Designing an antibody Fv against the 8.4 kDa Cro protein

The target is the 8.4 kDa Cro protein: MTSIAPPLPDASATTIEALIQDCGGVSVVARALKLSRQSVWEWLERGRLPWSELDGRTQYAPVLAGMQRELSLSVDDIRRIGLTI

The starting Fv, numbered sequentially along each chain: VH: EVQLQESGPSLVKPSQTLSLTCSVTGDSVSRGYWSWIRKFPGNKLEYMGYISSSGYAAYHPSLKSRISITRDTSKNQHYLQLSSVTTEDTATYYCANQGFQYWGEGTLVTVSA VL: DIVLTQSPATLSVTPGDSVSLSCRASQSVYDDLHWYQQKSHESPRLLIKYANQRLSGIPSRFSGSGSGTDFTLSINSVETEDFGMYFCQQVYLWPYTFGGGTKLEIK

The predicted pose of the binder on its target:
């Protein structure tokens, strides 16, 4: 077997693109969160969830955690995607 | 103007690895998503997978064990490798950009002993 | 995977006729459906994105309608350059899938 498309290993290596794709894609996620596709695409462009998720005004990460098909990131891992110290 | 062009061998033997190159002009492979699609005899299309701006690749589940999509940003190219091919992999292979507005001309690959 | 069923498999028409091509999904894809044209020896050409959004440069005789599971591509007054294959694609749920195509041919 020569497939080299690895599963995403953890939050430090995982991109928001990879998470959203594992959840079924932009459209599926947008529907689940009652957001526009454009809102989810903006997350992909920025490489992270919106500030409202980080400061607790929204609870998108718990929903995304339950939508994962192959990944098993925690809510905290999901919130940390794209953040660098 | 964005242009894409597939290149690679037109004949591959069973059990070998099919390797194709997509050369891009007018845009950078470091941005957006870059896809491979194939069309079988009988006009069936299959979306094989893509590589994203971050270098993450996603693959059709039926191909996951034997497909690889990679890129070289310095050459502005992205690549398809499909291992352990059979005659069922005979198809015309296309590369396309994220919005599917720009496609390569396509290259026929025949898998035959 | 979401299966898209296109009908009819072949449409034989005379230039000037108006036609409708059907695409049915095995589950709702909402409006996440694209339409492509592919002429002989050419690459697919995106005509309509998201069920009803015609791309710039596509003639106004092409239009898309429908949502959920039932979608239609309409061509008002078919022109000779319109003959070829037409495919639908869902972009709702990964993996994205295509329909089997409808061939539009001269009667």
């Amino acid at each position: 077997m020569t497939s080299i498309a690895p599963p995403l290993p953890d939050a430090s290596a995982t991109t928001i693109e990879a998470l959203i794709q594992d959840c079924g894609g932009v459209s599926v996620v947008a529907r689940a969160l009652k957001l526009s596709r454009q809102s989810v695409w903006e997350w992909l462009e920025r490489g992270r969830l919106p500030w409202s998720e980080l400061d607790g005004r929204t609870q998108y990460a718990p929903v995304l955690a339950g939508m994962q098909r192959e990944l098993s990131l925690s809510v905290d891992d999901i919130r940390r995607i794209g953040l660098t110290i | 103007e964005v242009q894409l062009q597939e290149s690679g061998p037109s004949l591959v033997k069973p059990s070998q690895t099919l390797s194709l190159t997509c050369s891009v002009t007018g845009d950078s492979v470091s941005r957006g998503y870059w896809s491979w699609i194939r069309k079988f005899p009988g006009n069936k299309l299959e979306y094989m997978g893509y590589i994203s701006s971050s270098g993450y690749a996603a693959y059709h589940p039926s191909l996951k064990s034997r497909i690889s999509i990679t890129r070289d940003t310095s050459k502005n190219q992205h690549y398809l490798q499909l291992s352990s091919v059979t005659t069922e992999d005979t198809a015309t292979y296309y590369c396309a950009n994220q919005g599917f507005q720009y496609w390569g001309e396509g290259t026929l690959v025949t898998v035959s002993a | 995977d979401i299966v898209l069923t296109q009908s009819p498999a072949t449409l034989s028409v005379t230039p000037g006729d108006s036609v409708s091509l059907s695409c049915r999904a095995s589950q709702s894809v909402y409006d996440d459906l694209h339409w492509y044209q592919q002429k002989s020896h050419e690459s697919p050409r995106l005509l309509i994105k998201y069920a009803n959004q015609r791309l710039s440069g596509i003639p106004s005789r092409f239009s898309g309608s429908g949502s959920g599971t039932d979608f239609t591509l309409s061509i008002n007054s078919v022109e000779t350059e319109d003959f070829g294959m037409y495919f639908c694609q869902q972009v709702y749920l990964w993996p994205y899938t295509f329909g089997g195509g409808t061939k539009l041919e001269i009667k």

Nothing here is measured; every structure and every effect on binding is a computed prediction.

1. The heavy-chain p.Tyr56Glu variant is thought to be far less able to bind the target. In the parent, the best design so far, this CDR-H2 tyrosine lies against Ala18 and Gln21 on a target helix. The variant cannot be placed reliably. Glutamate probably fails to replace the ring's broad surface, and it brings negative charge near the target's Glu17.

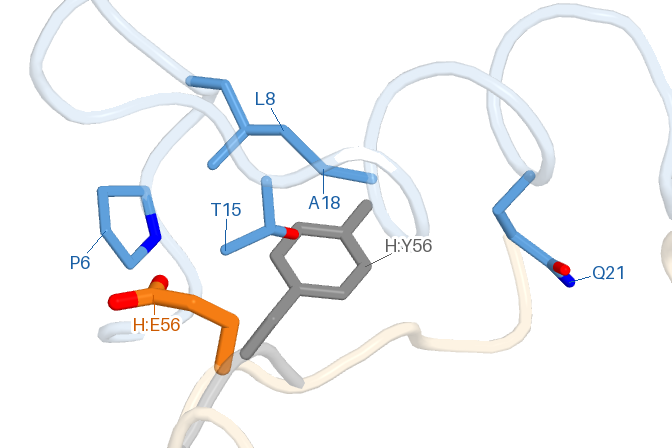
Heavy-chain p.Tyr56Glu near target Ala18 and Gln21, with the old side chain gray, the new one orange and target residues blue. In every panel, a dashed line is a polar contact in that particular model; only those that persist from model to model count as bonds in the text.

2. Introducing light-chain p.Tyr30Asp lowers the predicted affinity. The parent's CDR-L1 tyrosine rests against target Arg31, while the variant's position is uncertain. Aspartate might seem a natural partner for arginine, but a flat surface may matter more here than an opposite charge.

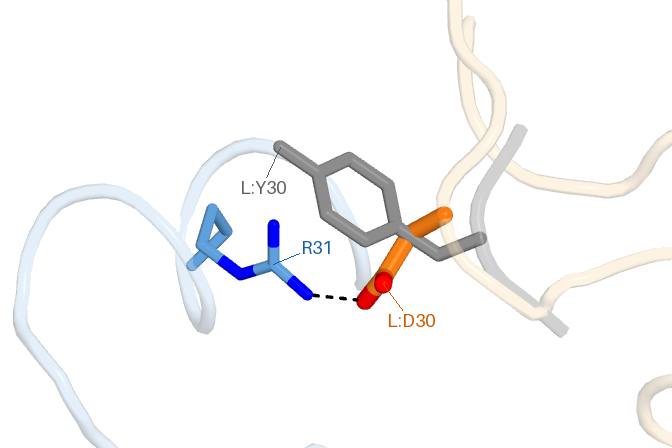
Light-chain p.Tyr30Asp beside target Arg31.

3. With light-chain p.Leu93Tyr, the modelled affinity falls. Leucine in CDR-L3 fits against the target's Gly24 and Val28, and no dependable binding arrangement emerges with tyrosine. The larger, stiffer side chain may be hard to accommodate so close to the target's backbone.

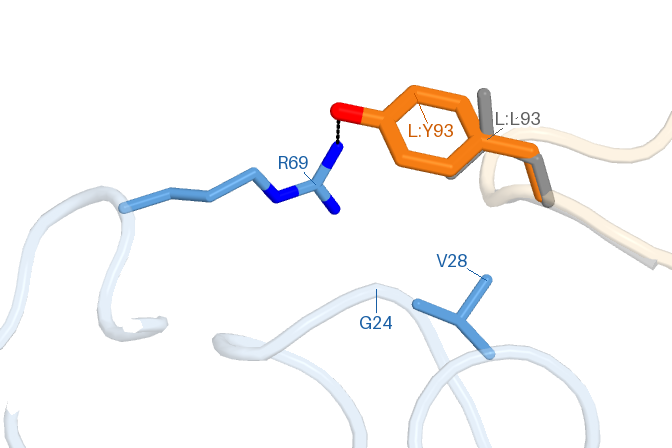
Light-chain p.Leu93Tyr with target Gly24, Val28 and Arg69.

4. Combining heavy-chain p.Ala58Ser with light-chain p.Tyr50His is thought to leave the binder less able to bind. Alanine sits against target Gln21, which serine only grazes. Tyrosine covers target Arg37 and Trp41, whereas histidine makes no lasting contact. Heavy-chain Ser53 also loses its hydrogen bond to target Glu17, and light-chain Asp31 its salt bridge to target Arg31. Either swap could be responsible.

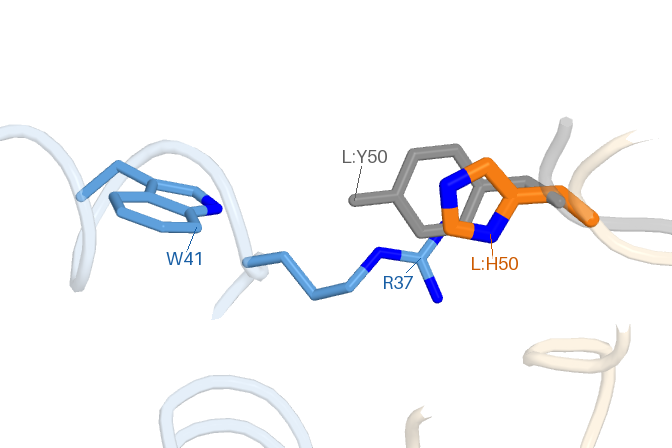
Light-chain p.Tyr50His with target Arg37 and Trp41.

5. Introducing light-chain p.Tyr30Ile and p.Asp31Tyr together sharply lowers the predicted affinity. The pair removes both the ring on target Arg31 and the carboxylate that bridges target Arg31 and Arg37, and the model finds no convincing fit. Leaving two arginines without their acidic partner is plausibly costly, though the swaps cannot be judged separately.

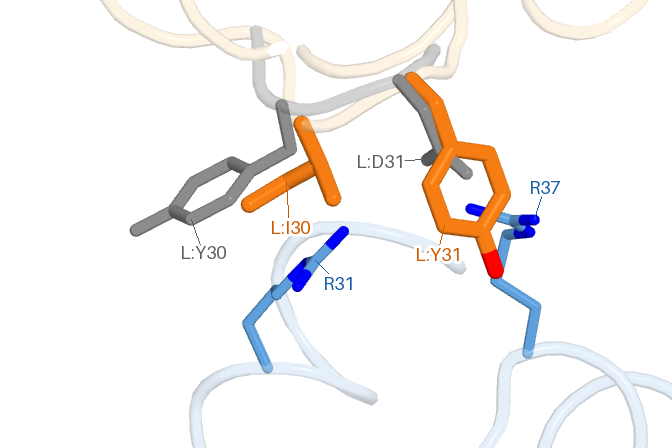
Light-chain p.Tyr30Ile and p.Asp31Tyr with target Arg31 and Arg37.

6. With light-chain p.Tyr30Arg, the computed affinity falls steeply. Tyrosine's contact with target Arg31 gives way to a complex too uncertain to read. Besides removing the ring, the swap puts a positive charge beside another, so repulsion is a likely contributor.

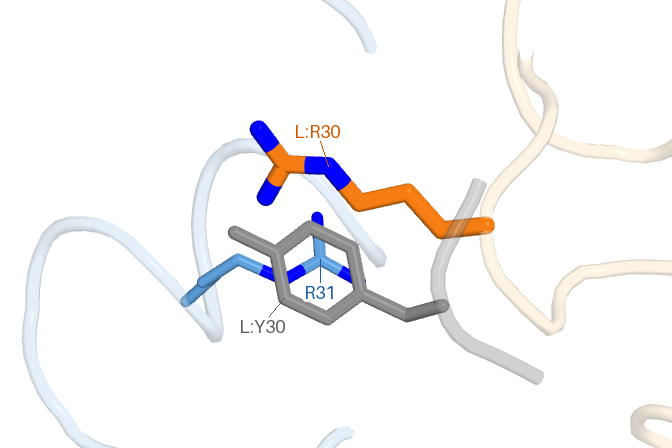
Light-chain p.Tyr30Arg beside target Arg31.

7. The light-chain p.Asp32Asn variant is expected to be much less able to bind. The parent's aspartate hydrogen-bonds to target Ser27 and forms a salt bridge with target Arg37; the variant has no trustworthy placement. Asparagine is nearly the same size and can still make hydrogen bonds, which points to the missing charge as the cause.

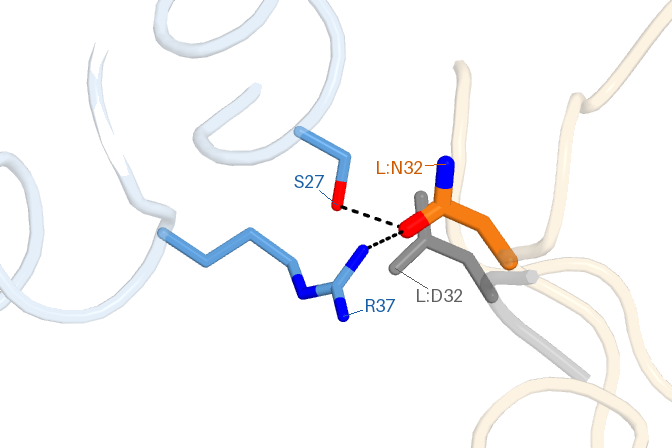
Light-chain p.Asp32Asn with target Ser27 and Arg37.

8. Introducing light-chain p.Tyr30His keeps the predicted affinity about the same. Histidine lies against target Arg31 just as tyrosine does, suggesting that a smaller flat ring can do the job. With no clear gain, the parent keeps its tyrosine.

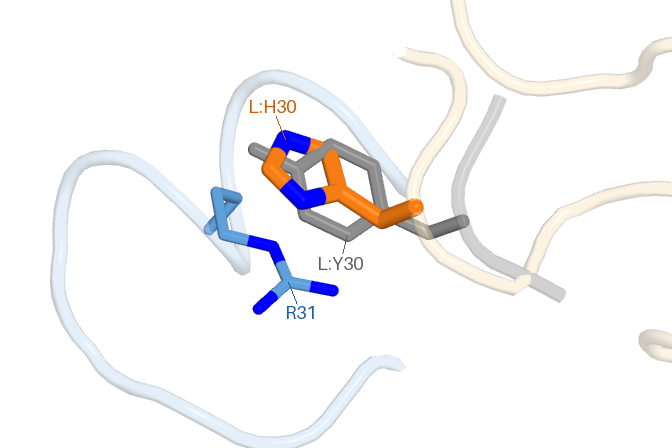
Light-chain p.Tyr30His beside target Arg31.

9. With heavy-chain p.Ser54Asp, the modelled affinity drops a long way. Serine in CDR-H2 hydrogen-bonds to target Glu17, and the aspartate variant settles into no clear position. The likely problem is that a hydroxyl donor becomes a carboxylate, which repels the glutamate.

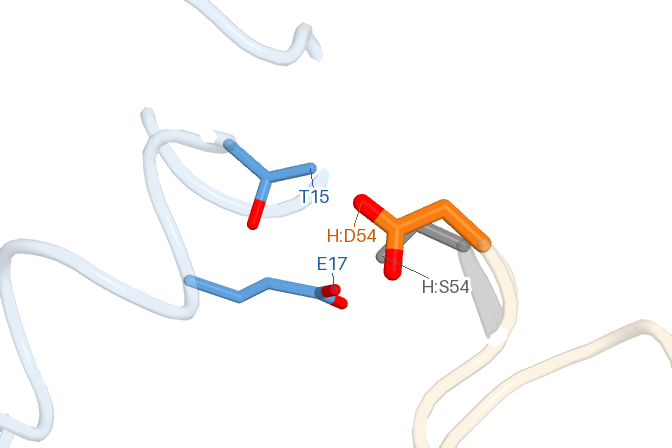
Heavy-chain p.Ser54Asp near target Thr15 and Glu17.

10. The variant carrying heavy-chain p.Ala57Trp and p.Tyr59Leu is thought to bind far less well. Neither original residue touches the target consistently, and the new complex is poorly defined, so contacts do not explain the loss. The swaps might disturb the shape of CDR-H2 around its binding residues.

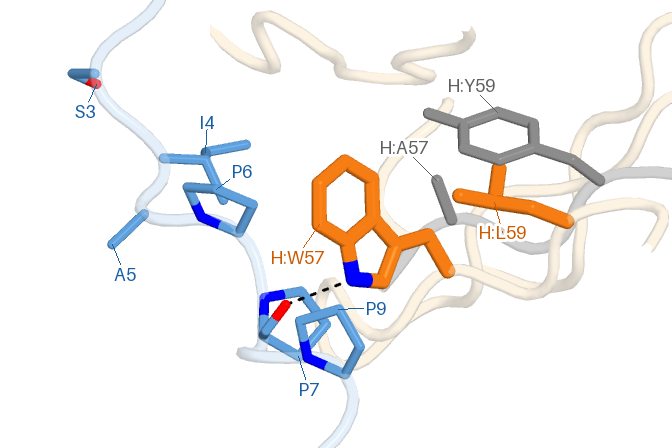
Heavy-chain p.Ala57Trp and p.Tyr59Leu with the target's N-terminal residues, including Ile4, Pro6 and Pro7.

11. Introducing light-chain p.Tyr92Phe greatly raises the predicted affinity. Tyrosine in CDR-L3 contacts target Ser27 and Val28. Phenylalanine keeps both, reaches target Arg31, and gains a backbone-to-backbone hydrogen bond with Val28. Without its hydroxyl, the ring may nestle closer to the helix. Although heavy-chain Ser53 loses its hydrogen bond to target Glu17, this variant becomes the parent.

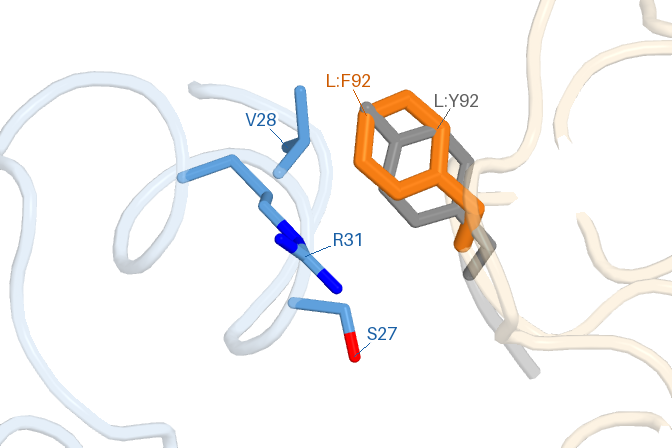
Light-chain p.Tyr92Phe with target Ser27, Val28 and Arg31.

12. With light-chain p.Asp32Asn, now tried on the new parent, the computed affinity falls sharply. Here the aspartate's only steady contact is its salt bridge to target Arg37, and the neutral amide again leaves the complex unresolved. Seeing this in both backgrounds strengthens the case that the charge matters.

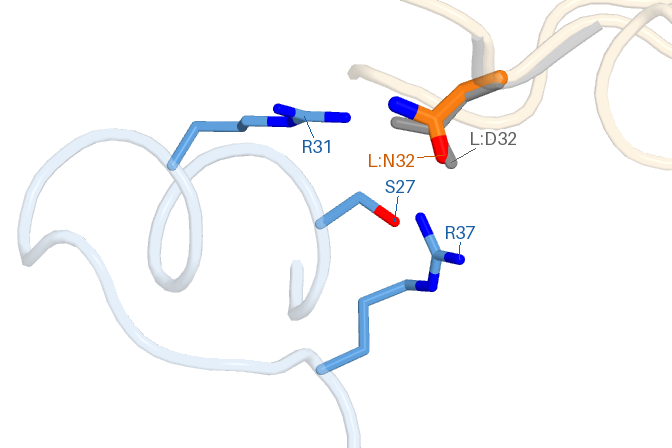
Light-chain p.Asp32Asn with target Ser27, Arg31 and Arg37.

13. The heavy-chain p.Tyr56Phe variant is thought to be better able to bind the target. Both rings lie across target Glu17, Ala18 and Gln21, and heavy-chain Tyr33 gains a hydrogen bond to Glu17. Together with the glutamate trial, this suggests that the position needs the ring and can spare the hydroxyl. The swap joins the parent.

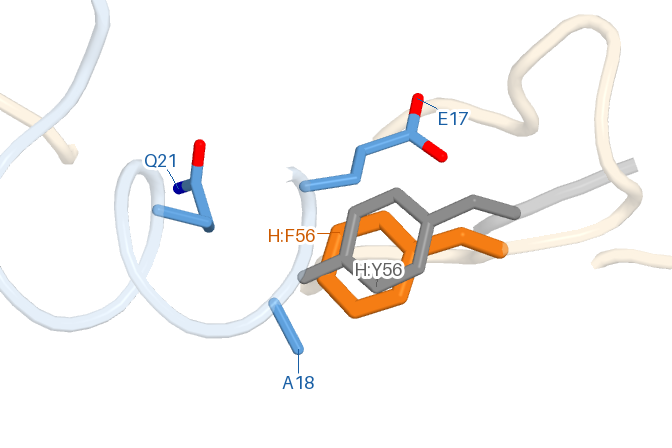
Heavy-chain p.Tyr56Phe with target Glu17, Ala18 and Gln21.

14. Introducing heavy-chain p.Tyr33Lys and p.Ser52Lys greatly lowers the expected affinity. Both original residues hydrogen-bond to target Glu17, and the tyrosine also leans on target Trp41. The variant yields no credible arrangement. Lysines complement glutamate's charge, but long, flexible chains may be poor substitutes for well-placed hydroxyls and a ring. Each swap's share is unknown.

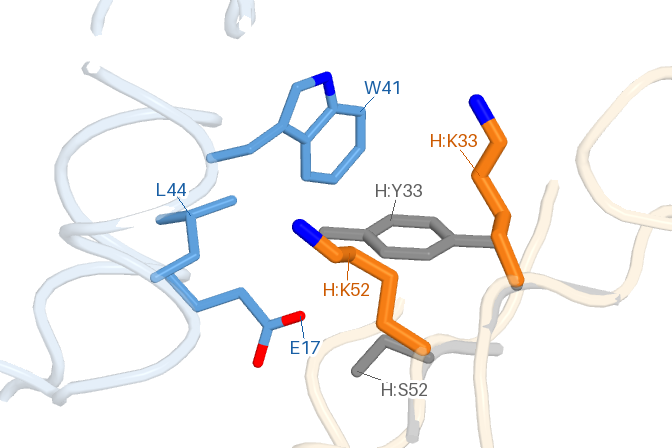
Heavy-chain p.Tyr33Lys and p.Ser52Lys with target Glu17, Trp41 and Leu44.

15. With heavy-chain p.Arg31Lys and light-chain p.Leu93Asn, the predicted affinity rises. Heavy-chain position 31 makes no steady target contact before or after. At light-chain 93, asparagine gives up leucine's contact with target Gly24, stays against Val28 and adds a hydrogen bond to Arg69. That bond is a plausible explanation, but neither swap is tested alone. Both are carried forward.

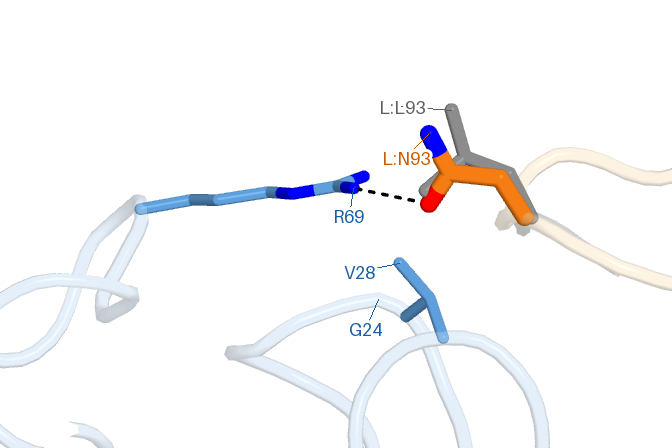
Light-chain p.Leu93Asn with target Gly24, Val28 and Arg69.

16. The light-chain p.Tyr30Glu variant is expected to be less able to bind. Glutamate lies against target Arg31 as tyrosine does and adds a salt bridge, but neighbouring light-chain Asp31 loses its own bridge to that arginine. The swap seems to exchange one charge pair for another while giving up the ring, and the parent stays unchanged.

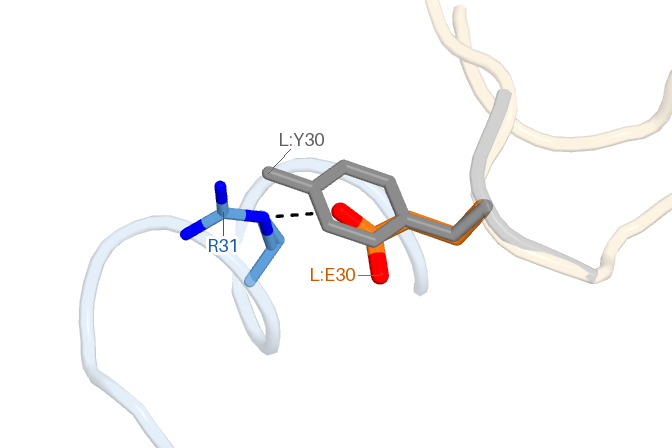
Light-chain p.Tyr30Glu beside target Arg31.

The best design overall comes from trial 15 and carries heavy-chain p.Arg31Lys and p.Tyr56Phe with light-chain p.Tyr92Phe and p.Leu93Asn. It is predicted to bind far better than the starting Fv, through a confidently modelled interface.

Its sequence is: VH: EVQLQESGPSLVKPSQTLSLTCSVTGDSVSKGYWSWIRKFPGNKLEYMGYISSSGFAAYHPSLKSRISITRDTSKNQHYLQLSSVTTEDTATYYCANQGFQYWGEGTLVTVSA VL: DIVLTQSPATLSVTPGDSVSLSCRASQSVYDDLHWYQQKSHESPRLLIKYANQRLSGIPSRFSGSGSGTDFTLSINSVETEDFGMYFCQQVFNWPYTFGGGTKLEIK

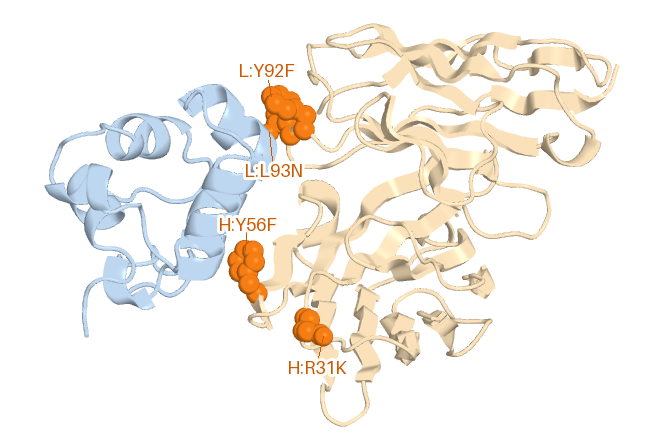
The whole final complex, with the target pale blue, the binder pale orange and side chains that differ from the start as orange spheres.

So what does this target want? Around its Glu17, Ala18 and Gln21, the predictions favor hydroxyl donors and aromatic surface. Heavy-chain Tyr33, Ser52 and Ser54 hydrogen-bond to Glu17, heavy-chain Tyr50 and Ala58 meet Gln21, and phenylalanine at heavy-chain 56 covers all three target residues. Acids at heavy-chain 54 or 56, and paired lysines at 33 and 52, are disfavored.

At the target's Arg31 and Arg37, the models favor aspartates at light-chain 31 and 32, with the clearest evidence for 32. Rings flank them: tyrosine at light-chain 50, and tyrosine or histidine at light-chain 30, where every charged replacement tried fares worse.

Along the target's Ser27 and Val28, the largest predicted gain comes from phenylalanine at light-chain 92. Next door, light-chain 93 accommodates leucine or asparagine better than tyrosine. Light-chain Trp94 lies against target Gln21 and Gly24 and makes backbone hydrogen bonds with Gly24 and Arg69, while heavy-chain Lys64 pairs with target Glu70, though neither is tested by a swap. Overall, the predictions favor keeping the existing charge pairs and refining the rings over adding new charges.